# Antibody replacements against a staphylococcal EIIA domain

The target is the PTS EIIA type-1 domain of the *Staphylococcus aureus* PTS system glucoside-specific EIICBA component.

Target sequence (residues unprefixed): DQVFAGKMMGDGVGFIPEKGEIVAPFDGTVKTIFPTKHAIGLESESGVEVLIHIGIDTVKLNGEGFESLINVDEKVTQGQPLMKVNLAYLKAHAPSIVTPMIITN

Starting antibody Fv (heavy chain H:, light chain L:, each numbered sequentially): VH: QVQLQQSGPRLVRPSQTLSLTCAISGDSVNKILQAWSWIRQSPSRGLEWLGRTLYIFEPYDDYAVSVKSRITVNPDTSRNQFTLQLNSVTPEDTALYYCARTPRGVSIGRGYFDYWGQGTLVTVSS VL: QSALTQPASVSGSPGQSITISCTGTSSDGGKMNSVSWYQQHPDKAPKVLLYEASKRPSGVSSRFSGSKSGNTASLTISGLQAEDQADYHCSSTFGNGPLVFGGGTKLTVL

Structure prediction before any mutation:
């Protein structure tokens, strides 16, 4: 249900969310939620660390368009919603909704 | 081996700008998902995080509320260093200033400091 | 407002184990997270001992261990040695808030 940009970003991939939700890619633990809510860090049960950066140049939105559904240190399961995203707002105020997801370790 | 080498003046007059430089060897200032901070230490307030610069697909700079209106932390890729600018200093800004690295990882916005510079004692006095 | 309270000083004899506490308060109810501990000898920069309350970076002795229960974190130094005499600082964030340092604890090895 996502359209990839077809581009590798170092140790990760980019995707285009079509629903207003970012979901957990695996079972694991939430390690960080940036104060601006535009990025989330996760660690899987096997120790894989992933950073999800929602959209491009979205730090400047200062939390507008984002609603966190989780807290730091919360255990999550694959597919569990993490963040509600107002896609119309992001499309109007950011240059792209392409969402990089990279492995950090 | 990562090393952080600080430089800058040790005496600054009130109302002037305090400028310090942290040169990096064994790592790169513009590495994605790595943060570079300034921290100061004074007898009255102990250790105090001031701010950081990092790059995560876009610049992300974060500053302590107490200094937010006066501080800038700038990376310099060409010299592999980062700087602190603190405007409008008063004697209360007298402190031992450190630069420090937060290693790359998913806790980067809330991470720890694994390498520190040697410290620069800055006195703000007439 | 968030604050971390450490005892001002602790002491122990060589070979003993000692524990240094770090207790957090936050006026908006944020929970202590991302706790780190630093050792600082006189005239030296701090050196990280632990992060995420209990994880040890490469090169740090297993004599240093840590734990956290609620809003209190503890650093335990086992097999106390003369070289452990130093200042010890904790740090933490609260919820998604800014990083805070404790006031420091002076450890004296008798």
């Amino acid at each position: 249900d996502q359209v990839f940009a077809g581009k590798m970003m170092g140790d990760g991939v980019g995707f285009i969310p079509e629903k207003g939700e970012i979901v957990a890619p695996f079972d694991g633990t939430v390690k960080t939620i940036f104060p601006t809510k535009h990025a989330i860090g996760l660690e899987s049960e096997s120790g894989v660390e992933v950073l999800i950066h929602i959209g491009i140049d979205t730090v400047k939105l200062n939390g507008e368009g984002f609603e966190s559904l989780i807290n730091v240190d919360e255990k999550v399961t694959q597919g569990q919603p993490l963040m509600k995203v107002n896609l119309a707002y992001l499309k109007a105020h950011a240059p792209s909704i392409v969402t990089p997801m990279i492995i950090t370790n | 081996q990562v090393q952080l080498q600080q430089s800058g003046p040790r005496l600054v007059r009130p109302s002037q700008t305090l400028s310090l430089t942290c040169a990096i060897s064994g790592d790169s200032v513009n590495k994605i998902l790595q943060a570079w901070s300034w921290i100061r230490q004074s007898p009255s307030r102990g250790l105090e995080w001031l701010g950081r610069t990092l790059y995560i697909f876009e610049p992300y700079d974060d500053y302590a509320v107490s200094v937010k209106s006066r501080i800038t932390v700038n990376p310099d890729t060409s010299r592999n260093q980062f700087t602190l600018q603190l405007n409008s200093v008063t004697p209360e800004d007298t402190a031992l200033y450190y630069c420090a690295r937060t290693p790359r990882g998913v806790s980067i916005g809330r991470g720890y400091f694994d390498y520190w510079g040697q410290g620069t004692l800055v006195t703000v006095s007439s | 407002q968030s604050a971390l309270t450490q005892p001002a000083s602790v002491s122990g004899s060589p070979g003993q184990s000692i524990t240094i506490s770090c207790t957090g308060t936050s006026s908006d109810g944020g929970k202590m997270n991302s706790v780190s501990w630093y050792q600082q000898h006189p005239d030296k920069a701090p050196k990280v001992l632990l992060y995420e309350a209990s994880k040890r970076p490469s090169g740090v002795s297993s004599r240093f261990s840590g734990s956290k229960s609620g809003n209190t974190a503890s650093l335990t130094i086992s097999g106390l040695q003369a070289e452990d005499q130093a200042d010890y600082h904790c740090s933490s964030t609260f919820g998604n808030g800014p990083l805070v340092f404790g006031g420091g604890t002076k450890l004296t090895v008798l």

All structures and binding outcomes here are computed predictions, not measurements.

## 1. H:T102G/H:V106I

In CDR-H3, H:T102 makes no stable target contact, while H:V106 rests against K31, G41, E49, V50 and T104. Does H:T102G/H:V106I compromise predicted binding?

Prediction: Yes, and the starting design remains the parent sequence. The mutant cannot be placed reliably, so contacts offer no explanation.

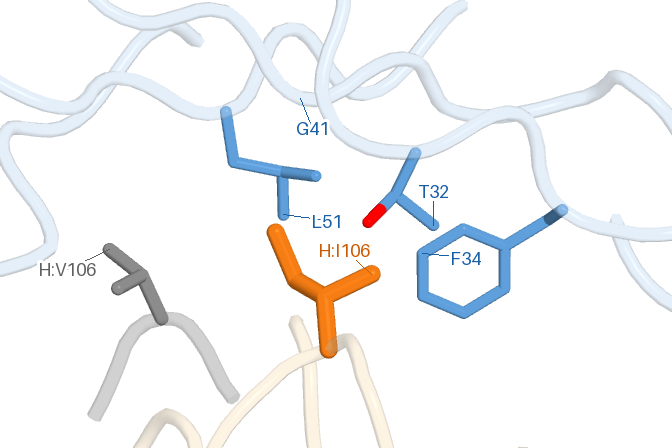
H:V106I near T32, F34, G41 and L51, with the old binder overlaid on the new pose (old side chain gray, new orange, target blue). The close-ups each come from a single predicted structure, whose polar contacts are dashed; a bond that most other predictions lack is treated as absent in the text.

## 2. H:R110G/L:N96D

H:R110 hydrogen-bonds to the K31 backbone and touches T32 and V72; L:N96, in CDR-L3, grazes I33, P35 and V72. Where does H:R110G/L:N96D stand against the parent sequence?

Prediction: Behind it. Glycine loses the arginine's contacts, and aspartate only brushes I33 and P35. Losing a loop anchor may matter, though neither replacement is isolated.

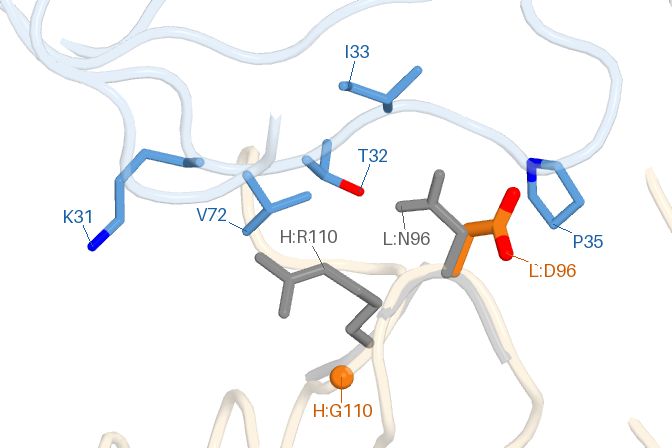
H:R110G/L:N96D near K31, T32, P35 and V72.

## 3. H:L33R/H:V106Q/H:R110I/L:N96V

H:L33, in CDR-H1, meets L51, I102 and T104; H:V106, H:R110 and L:N96 sit as described above. Is H:L33R/H:V106Q/H:R110I/L:N96V a weaker or stronger predicted partner?

Prediction: Far weaker, it appears, with no reliable binding geometry. Polar side chains may suit the hydrophobic surface around L51 poorly.

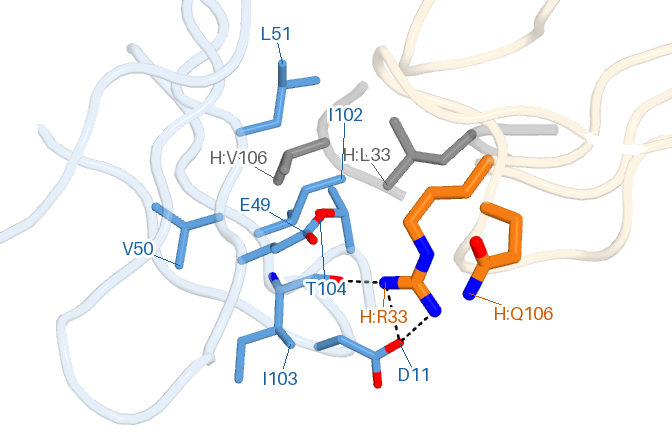
H:L33R/H:V106Q near E49, L51, I102 and T104.

## 4. H:L33F/H:V106I/H:G109F/L:T93E

H:L33 and H:V106 both touch T104, whereas H:G109 and L:T93 lack stable contacts. Should H:L33F/H:V106I/H:G109F/L:T93E be expected to bind better or worse?

Prediction: Better, and it becomes the parent sequence. H:F33 touches L51 and T104, while H:I106 gains L51 and a backbone hydrogen bond to T32. H:F109 covers T32, F34 and P35, H:R110 forms a salt bridge with D73, and L:E93 stays unengaged. Added hydrophobic contact plausibly helps, but no single replacement can take credit.

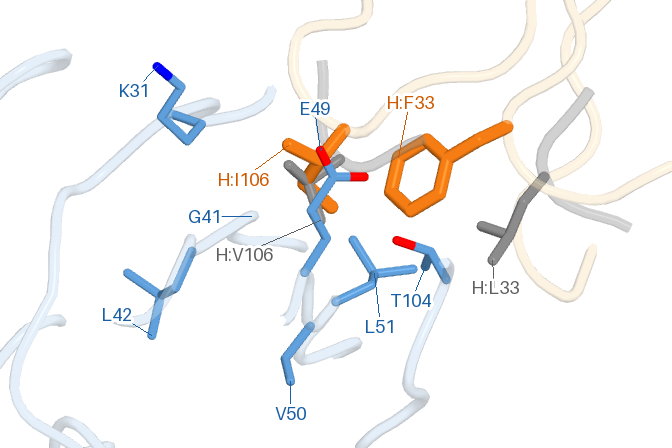
H:L33F/H:V106I near K31, E49, L51 and T104.

## 5. H:F57W

H:F57, in CDR-H2, lies against the target's H53, I56, P100 and I102. Does H:F57W compromise predicted binding?

Prediction: No, it is about the same, and the parent sequence stays. Tryptophan trades the target's I56 for D1 and Q2, suggesting room for bulk but little reward.

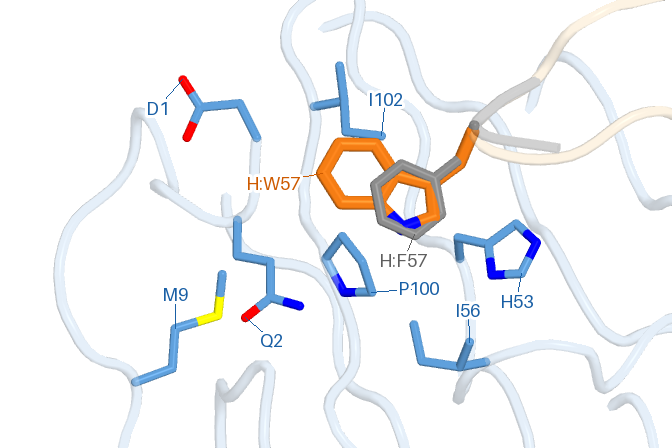
H:F57W near D1, Q2, H53 and P100.

## 6. H:F33T/H:I106F

H:F33 touches L51 and T104; H:I106 touches K31, G41, E49 and L51. Where does H:F33T/H:I106F stand?

Prediction: Behind the parent sequence. H:F106 adds L42 and V50, but H:T33 loses L51, and H:I56 and H:I108 leave F34. Threonine may be too small, or phenylalanine may displace its neighbors.

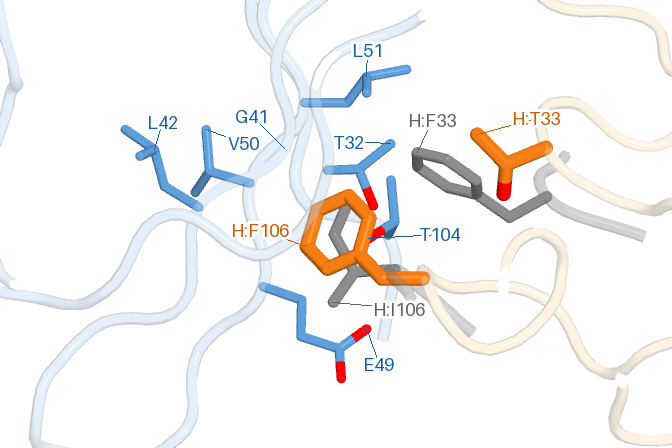
H:F33T/H:I106F near L42, V50, L51 and T104.

## 7. H:I106V

H:I106 reaches L51 and hydrogen-bonds through its backbone to T32. Is the reversion H:I106V a weaker or stronger predicted partner?

Prediction: Apparently neither, so isoleucine stays. Valine loses L51 but keeps K31, G41 and E49, adding a backbone hydrogen bond to E49. The extra methylene seems dispensable.

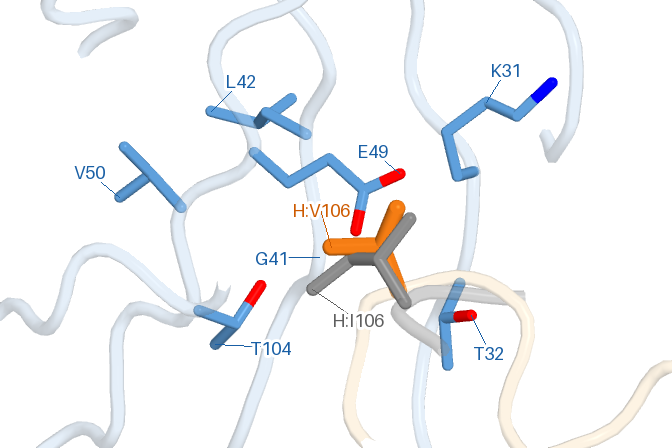
H:I106V near K31, T32, G41 and E49.

## 8. H:I106M

The same isoleucine sits among strand residues K31, G41, E49 and L51. Is H:I106M expected to bind better or worse?

Prediction: About the same, leaving the parent sequence unchanged. Methionine adds V50 and T104 but loses the T32 hydrogen bond. The site appears to accept various medium-sized hydrophobic residues.

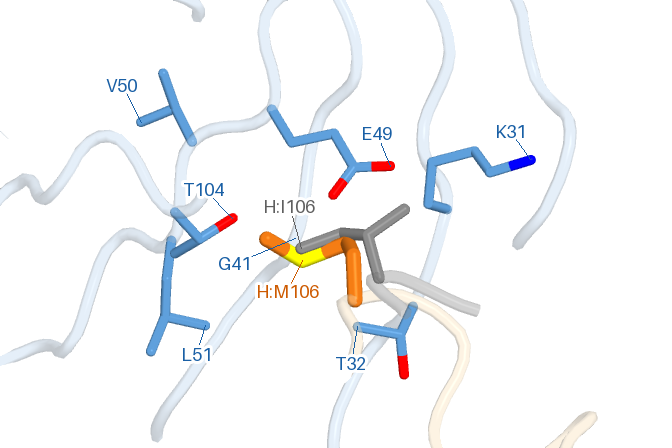
H:I106M near T32, V50, L51 and T104.

## 9. H:F57L/H:D114A

H:F57 contacts the patch around H53 and P100; H:D114, in CDR-H3, has no stable target contact. Does H:F57L/H:D114A compromise predicted binding?

Prediction: No, it strengthens it, and this mutant becomes the parent sequence. Leucine keeps H53, P100 and I102, while alanine stays unengaged. Hydrogen bonds appear from H:E58 to H38 and from L:N96 to the I33 backbone. Either replacement might let the loops settle better.

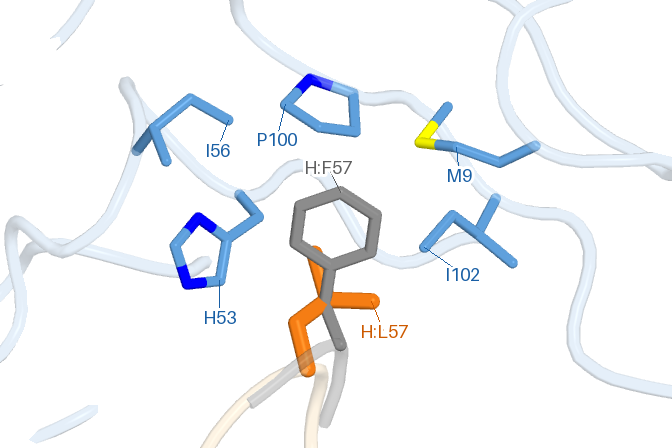
H:F57L near H53, P100 and I102.

## 10. H:L57Y

H:L57 now touches H53, P100 and I102. Where does H:L57Y stand?

Prediction: Level with the parent sequence, which is retained. Tyrosine also reaches the target's M9 and I56, but H:E58 loses its bond to H38. Extra aromatic surface again seems to buy little.

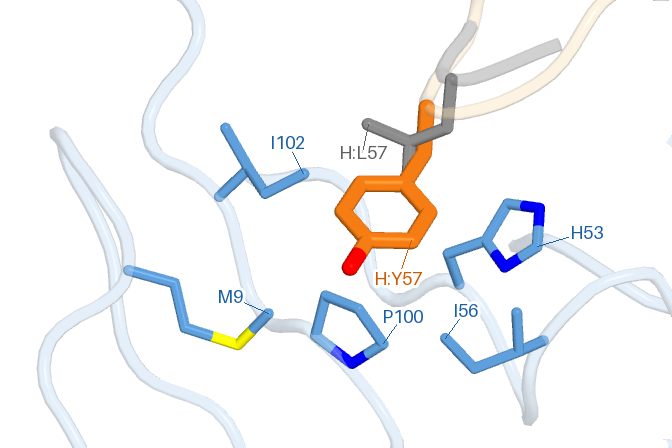
H:L57Y near M9, H53, I56 and P100.

## 11. H:N30S/H:A35S

Neither H:N30 nor H:A35, both in CDR-H1, consistently touches the target. Is H:N30S/H:A35S a weaker or stronger predicted partner?

Prediction: Apparently neither, and it is not kept. Both serines also lack stable contacts, which probably explains the tie.

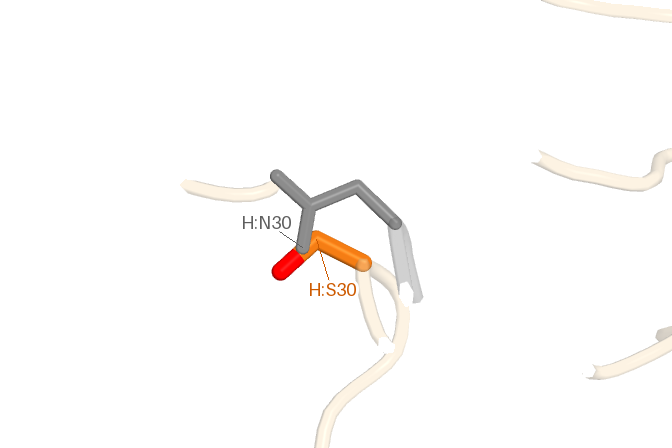
H:N30S, with no target residue close enough to draw.

## 12. H:S107E/H:F109S

In CDR-H3, H:S107 skims K31 and H:F109 lies against F34 and P35. Is H:S107E/H:F109S expected to bind better or worse?

Prediction: Far worse. Glutamate forms a salt bridge with K31, but H:S109 disengages and H:I106 loses K31. The charge pair seemingly cannot make up for lost hydrophobic cover, and may itself disturb the loop.

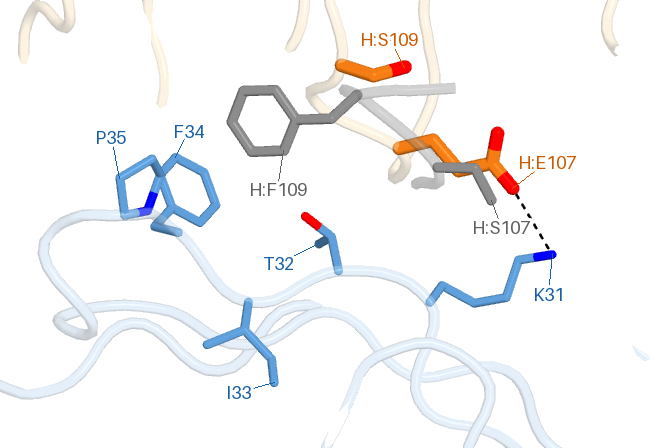
H:S107E/H:F109S near K31, F34 and P35.

## 13. H:F33Y/H:Y60I

H:F33 meets L51 and T104; H:Y60, in CDR-H2, spans F34 and V59. Does H:F33Y/H:Y60I compromise predicted binding?

Prediction: Yes. H:Y33 keeps its contacts and adds a hydrogen bond to T104, but H:I60 reaches only F34, and H:E58 no longer rests against V59. Uncovering V59 is a possible cause.

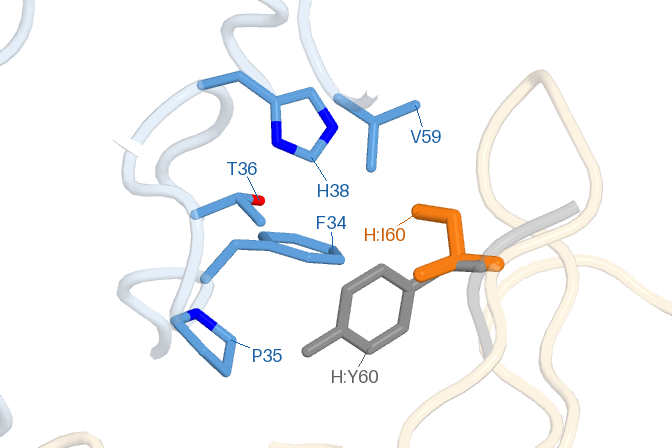
H:Y60I near F34, H38 and V59.

## 14. H:F33Q/H:I108M

H:F33 covers L51 and T104, and H:I108, in CDR-H3, touches F34. Where does H:F33Q/H:I108M stand?

Prediction: Behind the parent sequence. Glutamine keeps only T104, and methionine finds no lasting contact. Reduced hydrophobic contact at L51, F34 or both is the likely cost.

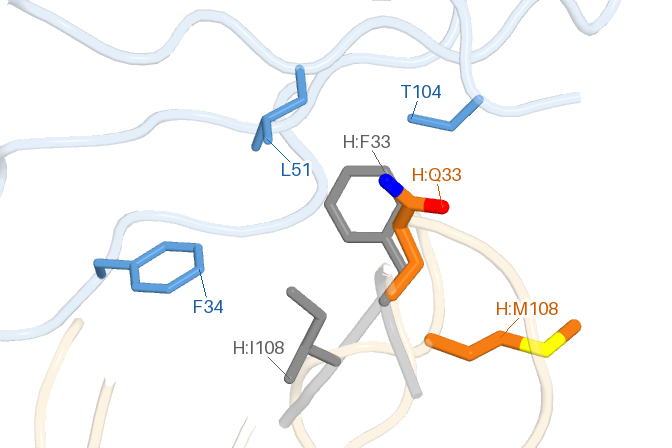
H:F33Q/H:I108M near F34, L51 and T104.

## 15. H:F109I/H:R110M

H:F109 touches F34 and P35, while H:R110 pairs with D73. Is H:F109I/H:R110M a weaker or stronger predicted partner?

Prediction: Apparently neither, so the parent sequence stays. Isoleucine contacts T32 and F34, and methionine contacts T32 and V72. Nonpolar contact may offset the missing salt bridge.

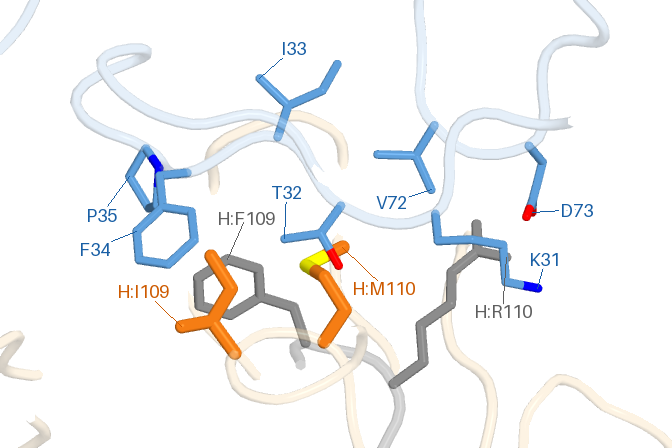
H:F109I/H:R110M near T32, F34, V72 and D73.

## 16. H:L54M

H:L54, in CDR-H2, only grazes F34. Is H:L54M expected to bind better or worse?

Prediction: About the same, and leucine stays. Methionine meets F34 more fully while H:I108 loses it, perhaps an even exchange.

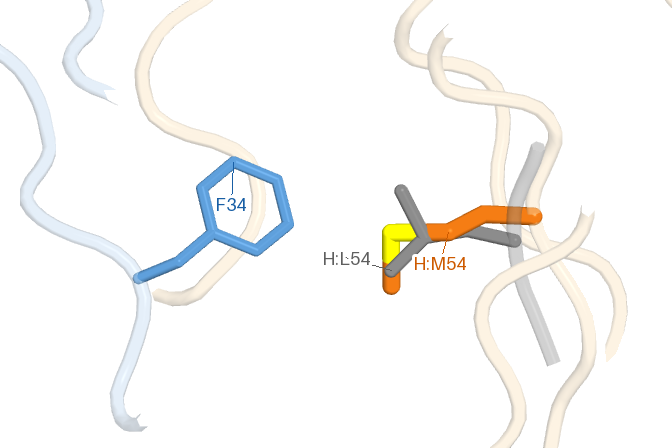
H:L54M beside F34.

## 17. H:I32S

H:I32, in CDR-H1, makes only glancing contact with I102. Does H:I32S compromise predicted binding?

Prediction: No, it strengthens it greatly, and the replacement is kept. Serine makes no stable target contact, while H:E58 gains hydrogen bonds to the T58 and V59 backbones. Those bonds also appear in the unsuccessful mutant 14, so contacts do not explain the gain. A small polar residue may simply suit this loop better.

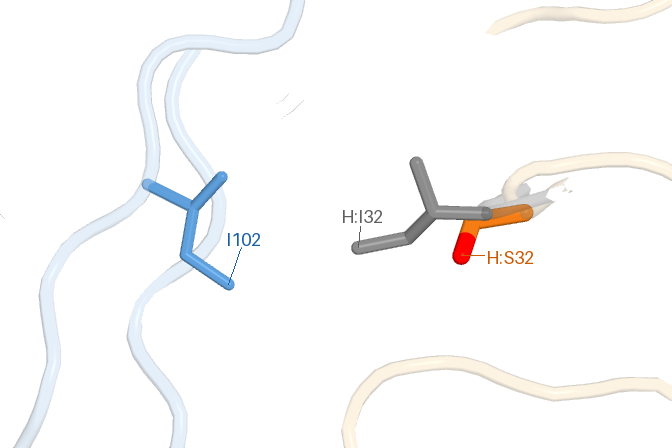
H:I32S near I102.

## What the predictions favor

The best design carries H:I32S/H:L33F/H:F57L/H:V106I/H:G109F/H:D114A/L:T93E and is predicted to bind far better than the starting design.

Final sequence: VH: QVQLQQSGPRLVRPSQTLSLTCAISGDSVNKSFQAWSWIRQSPSRGLEWLGRTLYILEPYDDYAVSVKSRITVNPDTSRNQFTLQLNSVTPEDTALYYCARTPRGISIFRGYFAYWGQGTLVTVSS VL: QSALTQPASVSGSPGQSITISCTGTSSDGGKMNSVSWYQQHPDKAPKVLLYEASKRPSGVSSRFSGSKSGNTASLTISGLQAEDQADYHCSSEFGNGPLVFGGGTKLTVL

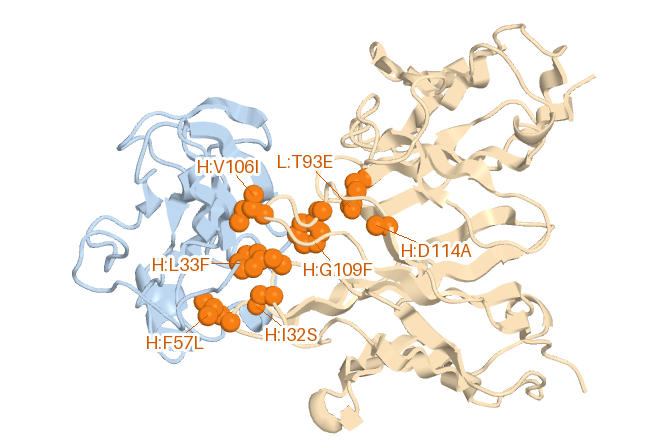
The final complex, with the target pale blue, the binder pale orange and side chains that differ from the start as orange spheres.

The predictions favor hydrophobic heavy-chain cover around F34 and L51. H:L54, H:I56, H:Y60, H:I108 and H:F109 surround F34, while H:F33, H:I56 and H:I106 meet L51. Valine, isoleucine and methionine serve about equally at H:106. Leucine suffices at H:57, beside H53 and P100. At H:32, serine is strongly favored over isoleucine.

Polar contacts complete the modeled interface. H:E58, never replaced here, hydrogen-bonds to H53 and the T58 and V59 backbones despite the nearby negative charge of D57. H:R110 pairs with D73, although methionine is tolerated there alongside H:F109I.

The predictions disfavor mutants carrying threonine, glutamine or arginine at H:33, isoleucine at H:60, methionine at H:108, serine at H:109, or glycine at H:102 or H:110. Each came with other replacements, so individual blame is uncertain. Overall, preserving hydrophobic cover appears more valuable than adding a hydrogen bond or salt bridge.